# Shaping a nanobody against a Fur family regulator

An arginine in a loop near the target's C-terminal end is the landmark of this site, offering both a positive charge and a long flank to rest against. The target is a Fur family transcriptional regulator from Marinobacter, possibly one domain of it, and the binder is a nanobody. Every structure and outcome here is a prediction, with no binding measurements behind it.

Target sequence: MDKLTANQRRVLEVLQQADAPLGAYAILKETGFRGATQVYRALDRLGDLGFVRKLESLNSFIACSDRGKASPAAFLICDQCGWIREFVDAREIAELQASLGQSDFQVVRAVVELHGICSSCAGRKTHAEKVSTSNRSRQV

Starting nanobody: EVKLVESGGGLVQPGGSLRLSCAASGSGSSFAIMGWYRQTPGKQRDLVADITSFGITNYGDSVKGRFTISRDNTKNTVYLQMNSLKPEDTAVYYCYGKKSLGGEYWGQGTQVTVSS

The predicted pose of the binder on its target:
Amino acid sequence: MDKLTANQRRVLEVLQQADAPLGAYAILKETGFRGATQVYRALDRLGDLGFVRKLESLNSFIACSDRGKASPAAFLICDQCGWIREFVDAREIAELQASLGQSDFQVVRAVVELHGICSSCAGRKTHAEKVSTSNRSRQV
Amino acid sequence: EVKLVESGGGLVQPGGSLRLSCAASGSGSSFAIMGWYRQTPGKQRDLVADITSFGITNYGDSVKGRFTISRDNTKNTVYLQMNSLKPEDTAVYYCYGKKSLGGEYWGQGTQVTVSS
């Protein structure tokens, strides 16, 4: 078992306890680190070790329960509720990488993020009452 | 660790109103969906209403136009305003929550009884 530094363990714990992906700023606040550099250094190392993965389209991070590094992962993201599912073994991506390996191009990283609507959200009406984050003095 | 706590149930006359509340307690609760289901004895739980973190709502057919769901993301609380109540609305009402990266959670339920 690899030894993690105290900072790396703290970042991993914050992500393991989260119920949603966290951006670097949220991680900074939860860890209490003095600066974002400490967060990014920990995330880089945890990512190299397979403990953490970045969701590029959300600019955020999740803890991985599976340390499998043999194949790229694909993510399903619901745009209506924020539900996320990870596929660790995305066969179509592996086939694409193998095809490209017959050329002078070496794939070192692949990101597949599919945005859509989950089954729980299917059939919802668009009577959305948008949650305002503005500093309005009156409720609408 | 996460606990959903309902309040606001009770006995009301037909045509009356009640407002249910459900607060999520525990560490950093972040729900993709919160809502309400109801159950009468011997039957499955039926959707009453739910609402996503983005404010998108869904209602059961029998309650459309009479019930209004709303949500306060900063308090992790979901509300159900029930108007024009009918005897057939009598049931145990359960708070429901679905997390972005976690599972589903249920409250313990609150009795709503509509009777003259």

Numbering is sequential along each chain, not by an antibody scheme. That arginine, the target's Arg124, starts out in a salt bridge with binder Asp50 in CDR2. CDR1 rests on target Cys81, while CDR3 reaches the target's Asp19 loop and the strand carrying Trp83 and Ile84. All swaps are in the binder, and each mutant is built on and compared with the current lead, the best design so far.

## 1. Position 103

Q: Gly103 in CDR3 has no steady hold on the target. What does arginine in its place do?

A: The mutant ranks better and becomes the current lead. Arg103 lies against target Asp19, and binder Tyr105 gains a hydrogen bond to the same residue, although binder Lys98 and Ser100 lose contacts. A positive side chain probably suits this acidic spot.

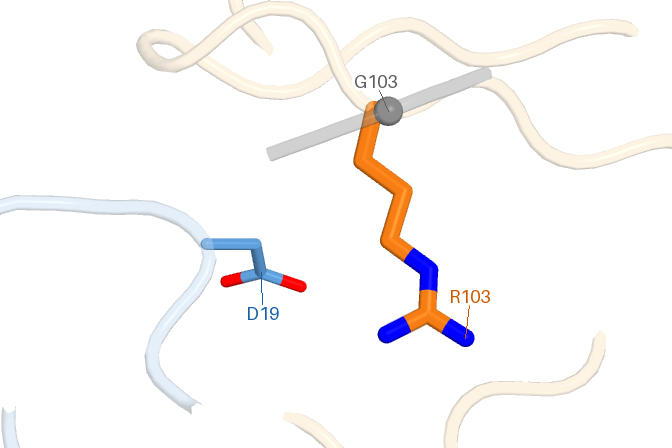
Arginine in place of Gly103 near target Asp19, with the old side chain gray, the new one orange and the target blue. In every panel, a dashed line is a polar contact in that particular model; the text follows the consensus of the predictions, so the two can differ.

## 2. Positions 32 and 100

Q: Ala32 touches target Cys81, and Ser100 shares a backbone hydrogen bond with target Ile84. How do isoleucine in place of Ala32 and proline in place of Ser100 fare?

A: They rank higher, and both are kept. Ile32 spans the target's Cys81, Gly82 and Trp83, while Pro100 retains the backbone bond and adds target Ala20. Extra nonpolar contact and a stiffer CDR3 may outweigh a few lost hydrogen bonds, but neither swap can be credited alone.

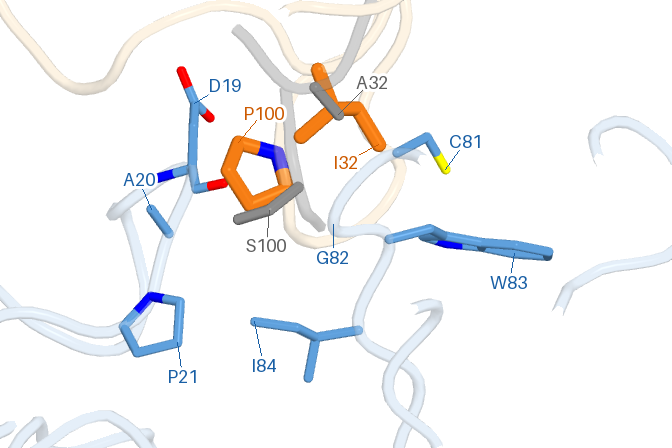
Isoleucine at 32 and proline at 100, with target Ala20, Cys81, Trp83 and Ile84.

## 3. Position 33

Q: Ile33 in CDR1 sits against target Cys81. What about valine in its place?

A: The ranking is about the same, so the current lead stays. Valine leaves Cys81 and only grazes target Arg124, suggesting that the lost contact matters little.

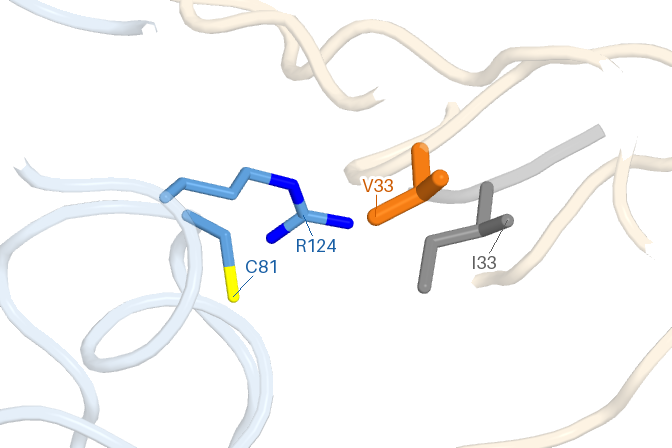
Valine in place of Ile33, with target Cys81 and Arg124.

## 4. Positions 54 and 56

Q: In CDR2, Phe54 covers the target's Gln80 and Cys81, and Ile56 meets its Gln80 and Arg124. What follows from alanine in place of Phe54 and arginine in place of Ile56?

A: The mutant ranks roughly level and is set aside. Ala54 makes no lasting contact, and Arg56 hydrogen-bonds to Gln80. Either the new bond offsets the lost packing, or neither counts for much.

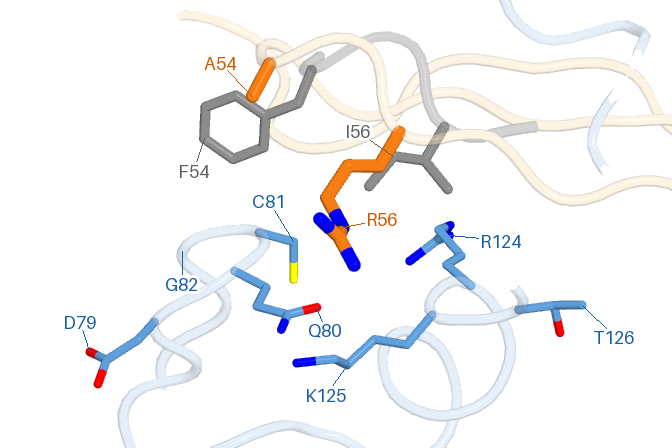
Alanine at 54 and arginine at 56, with target Gln80, Cys81 and Arg124.

## 5. Positions 32 and 99

Q: Ile32 lies across target Cys81 to Trp83, and Lys99 rests on target Asp19. How about methionine in place of Ile32 and glycine in place of Lys99?

A: This ranks far worse, and no reliable binding arrangement emerges. Glycine removes a positive charge beside Asp19 and may loosen CDR3, while methionine is floppier than isoleucine. Either could be responsible.

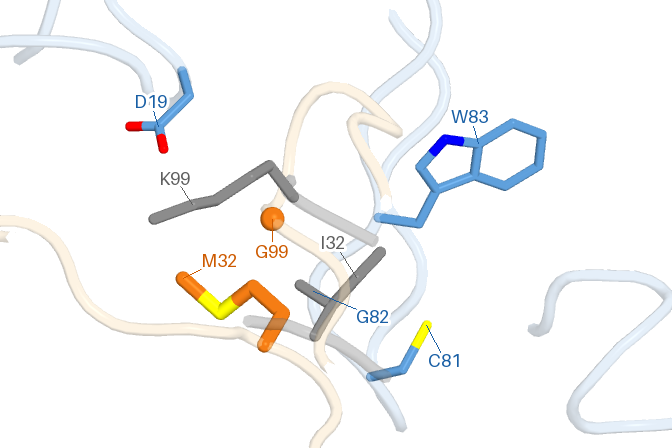
Methionine at 32 and glycine at 99, with target Asp19, Cys81 and Trp83.

## 6. Positions 33, 56, 57 and 105

Q: On the target, Ile33 touches Cys81, Ile56 meets Gln80 and Arg124, Thr57 brushes Arg124, and Tyr105 hydrogen-bonds to Asp19. What comes of valine in place of Ile33, alanine in place of Ile56, aspartate in place of Thr57 and tryptophan in place of Tyr105?

A: The mutant ranks better, and all four swaps enter the current lead. Asp57 forms a salt bridge with target Lys130 and a backbone hydrogen bond with target Lys125. Val33 and Ala56 settle against Arg124, Ala56 also reaches target Thr126, and Trp105 rests on Asp19. An acid plausibly suits this basic stretch, though the credit belongs to the group.

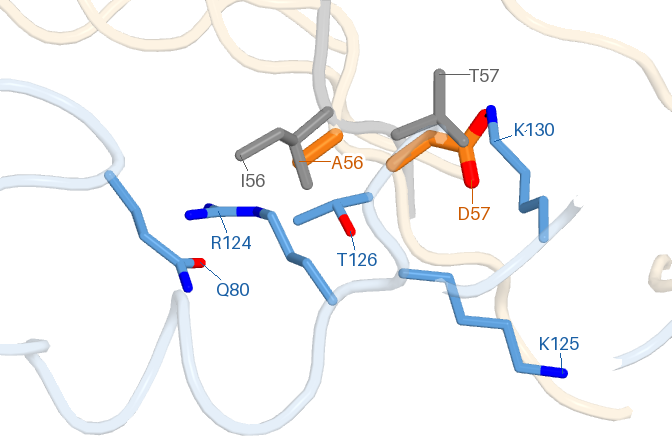
Alanine at 56 and aspartate at 57, with target Arg124, Lys125, Thr126 and Lys130.

## 7. Positions 54 and 102

Q: Phe54 now only skims target Gln80, and Gly102 skims target Trp83. What happens with aspartate in place of Phe54 and lysine in place of Gly102?

A: The pair ranks far lower. Neither new residue gains a firm contact, and binder Ile32 and Thr52 each lose one. Aspartate may be repelled by target Asp79, or CDR3 may need glycine's flexibility; the contacts leave this open.

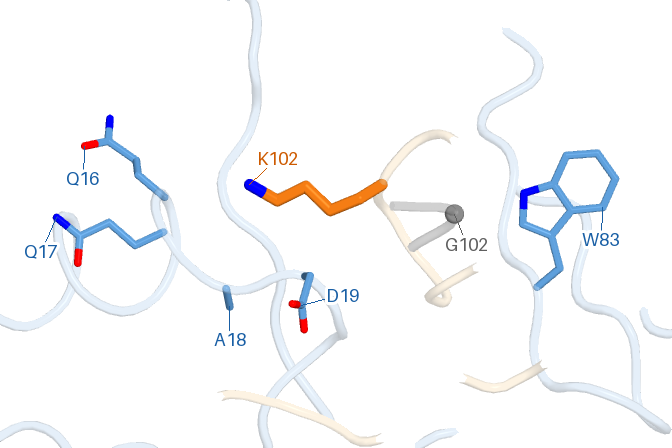
Lysine in place of Gly102, with target Asp19 and Trp83.

## 8. Positions 55, 58, 98 and 101

Q: Gly55 brushes target Lys125 and Lys130, Asn58 touches target Arg124, and Lys98 touches target Trp83. Leu101 bonds backbone to backbone with target Asp19 and nestles among the target's Ala20, Pro21, Ile62 and Ile84. What about aspartate in place of Gly55, leucine in place of Asn58, alanine in place of Lys98 and arginine in place of Leu101?

A: Together they rank far worse. Asp55's backbone bonds to Lys130 and Leu58 adds target Gly123, but Ala98 loses Trp83. Arg101 bonds to the backbone of target Ala63 while giving up Pro21 and Ile84. A charge in that nonpolar patch is one likely cost.

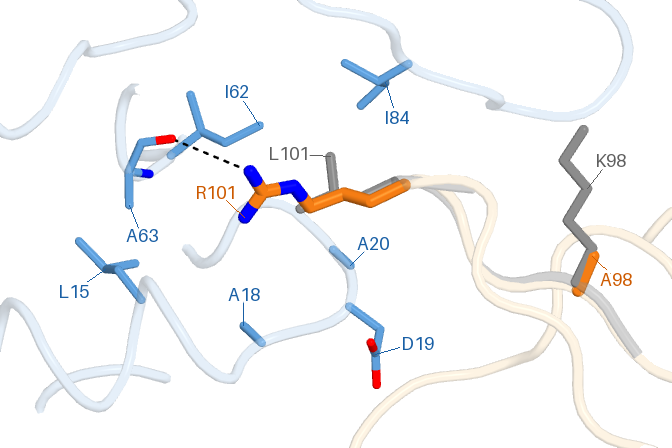
Arginine at 101 and alanine at 98, with target Asp19, Ile62, Ala63 and Ile84.

## 9. Positions 29 and 101

Q: Ser29 in CDR1 grazes target Asp19 and Ala20, while Leu101 fills the nonpolar patch. How do valine in place of Ser29 and glutamate in place of Leu101 perform?

A: The mutant ranks far lower and cannot be placed on the target with confidence. Glutamate is the likelier cause, bringing a negative charge among nonpolar groups and close to Asp19, but it is not tested alone.

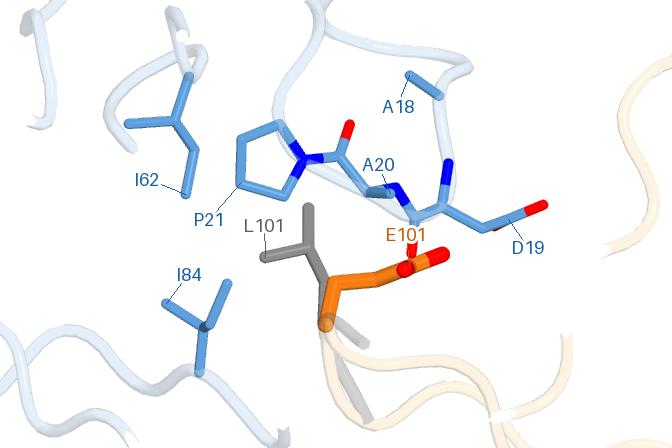
Glutamate in place of Leu101, laid onto the earlier pose, with target Asp19, Pro21, Ile62 and Ile84.

## 10. Position 99

Q: Lys99 lies against target Asp19. What does histidine in its place do?

A: It ranks far worse. His99 still touches Asp19 and even hydrogen-bonds to it, so the contacts do not explain the drop. Histidine is mostly uncharged at neutral pH, and lost charge would also fit the glycine in mutant 5.

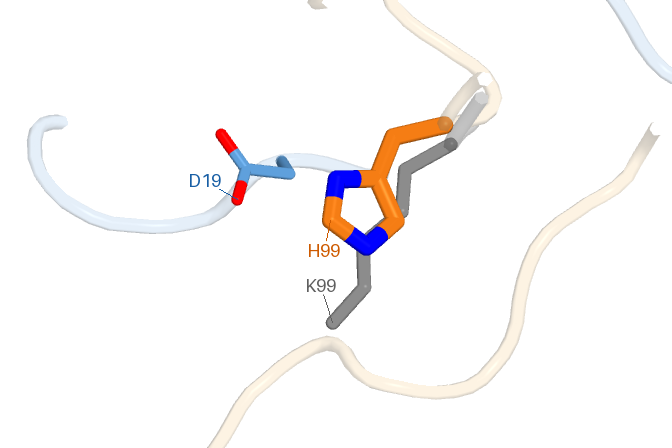
Histidine in place of Lys99, with target Asp19.

## 11. Positions 32 and 57

Q: Ile32 spans target Cys81 to Trp83, and Asp57 holds target Lys125 and Lys130. What if the starting residues return, with alanine in place of Ile32 and threonine in place of Asp57?

A: The result ranks lower. Ala32 reaches only Cys81, and Thr57 keeps the backbone bond without the salt bridge. Despite contacts regained elsewhere in CDR2, at least one of the two replaced side chains appears useful.

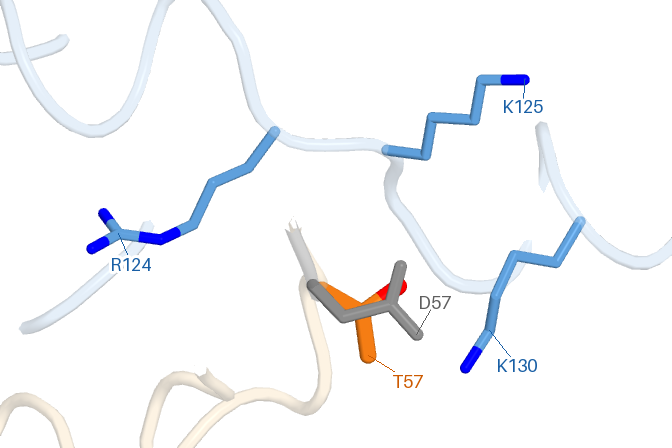
Threonine in place of Asp57, with target Arg124, Lys125 and Lys130.

## 12. Positions 29 and 101

Q: Ser29 lightly meets the target's Asp19 loop, and Leu101 reaches from that loop to target Ile84. How do leucine in place of Ser29 and methionine in place of Leu101 compare?

A: They rank worse. Leu29 finds no steady partner, and Met101 keeps most of the patch but misses Ile84. Nonpolar character alone may not replace leucine's branched shape, though position 29 could also contribute.

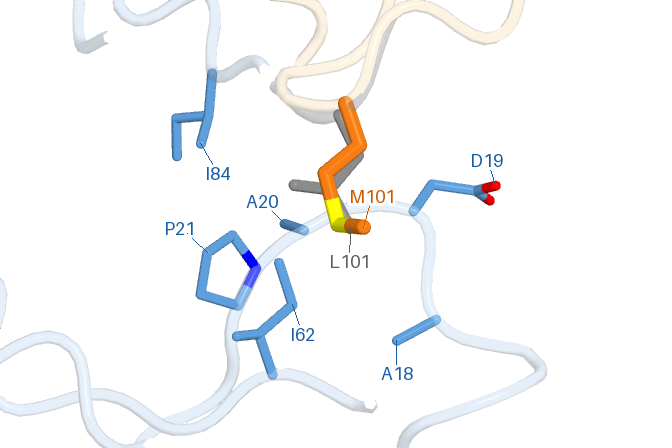
Methionine in place of Leu101, with target Pro21, Ile62 and Ile84.

## 13. Positions 54 and 55

Q: Phe54 hardly meets target Gln80, and Gly55 hardly meets target Lys125 and Lys130. What results from lysine in place of Phe54 and tyrosine in place of Gly55?

A: This mutant ranks higher and takes over as the current lead. Lys54 hydrogen-bonds to the backbone of target Asp79, and Tyr55's backbone bonds to Lys130. Two marginal positions now make polar contacts, which may explain the gain, though their shares are unknown.

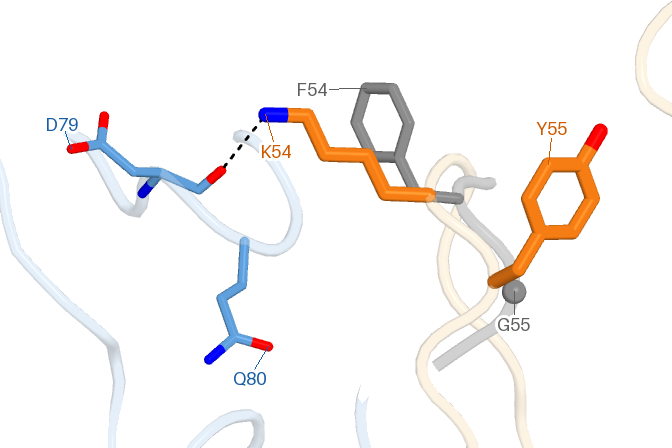
Lysine at 54 and tyrosine at 55, with target Asp79 and Gln80.

## 14. Position 52

Q: Thr52 in CDR2 sits against target Cys81 and Arg124. What about tyrosine in its place?

A: The mutant ranks far lower, with no dependable model of the complex. The space between those target residues is probably too tight for an aromatic ring.

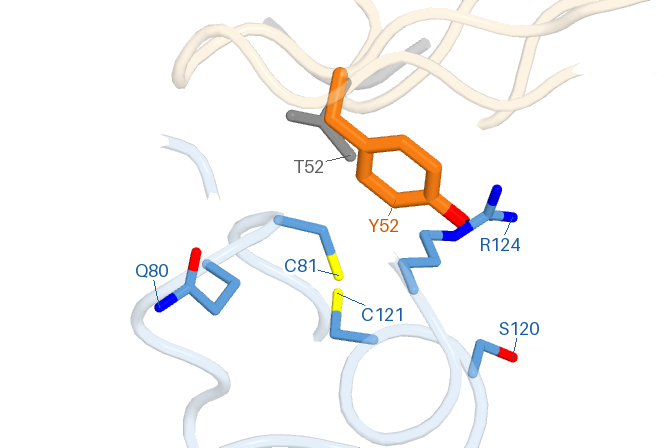
Tyrosine in place of Thr52, with target Cys81 and Arg124.

## 15. Position 101

Q: Leu101 contacts the target's Asp19 loop, Ile62 and Ile84. How does tyrosine in its place fare?

A: It ranks worse. Tyr101 adds target Ala18 and a hydrogen bond to the backbone of target Ala20, but loses Ile84, and binder Lys98 leaves target Trp83. Arginine and methionine also miss Ile84, which suggests that this contact matters.

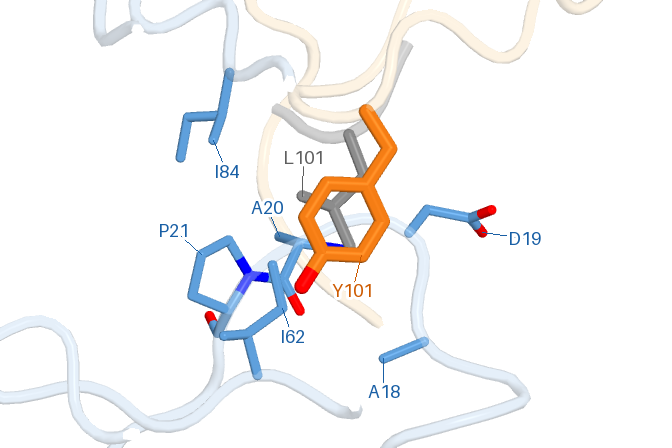
Tyrosine in place of Leu101, with target Ala18, Ala20, Ile62 and Ile84.

## 16. Positions 101 and 103

Q: Leu101 occupies the nonpolar patch, and Arg103 forms a salt bridge with target Asp19. What comes of tyrosine in place of Leu101 and methionine in place of Arg103?

A: The pair ranks far worse. Tyr101 again misses target Ile84, and Met103 only brushes Asp19. The drop exceeds that from tyrosine alone, pointing to the lost salt bridge as an added cost.

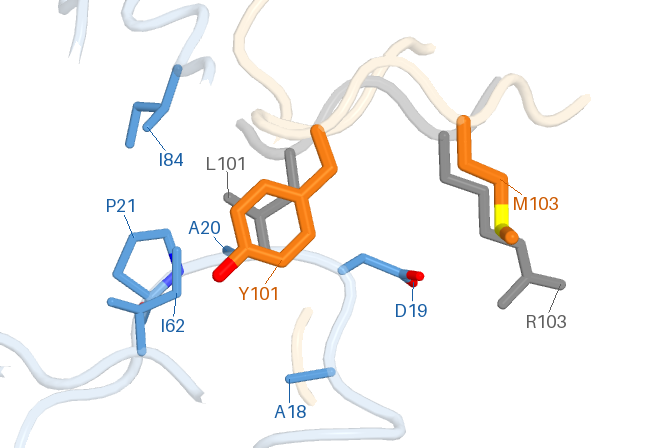
Tyrosine at 101 and methionine at 103, with target Asp19, Pro21 and Ile84.

## What the target wants

The overall best is mutant 13, which carries the swaps from mutants 1, 2 and 6 along with its own. It ranks far better than the start, and its interface is predicted with confidence.

Final nanobody: EVKLVESGGGLVQPGGSLRLSCAASGSGSSFIVMGWYRQTPGKQRDLVADITSKYADNYGDSVKGRFTISRDNTKNTVYLQMNSLKPEDTAVYYCYGKKPLGREWWGQGTQVTVSS

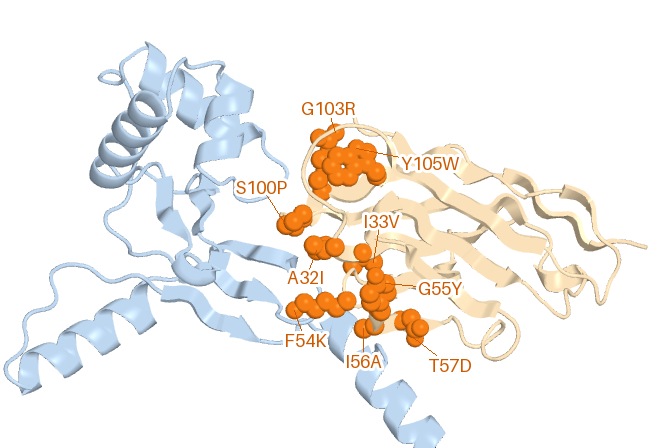
The final complex, with the target pale blue, the binder pale orange and side chains that differ from the start as orange spheres.

Around target Asp19, the predictions favor positive charge from binder Lys99 and Arg103. In the neighboring nonpolar patch they favor leucine at 101, reaching both target Ile62 and Ile84. Binder Ile32 over target Cys81 to Trp83, Pro100 and Trp105 also feature, each supported only in combination.

Along the target's basic stretch, the favored design pairs binder Asp50 with Arg124 and binder Asp57 with Lys130, and keeps compact side chains at 33, 52 and 56. Lys54 and Tyr55 add hydrogen bonds at the edge.

The predictions argue against a bulky ring at 52, removing the charge at 99 or 103, and charged or larger replacements for Leu101. They also caution against adding a hydrogen bond at the expense of a well-placed charge or a close nonpolar fit.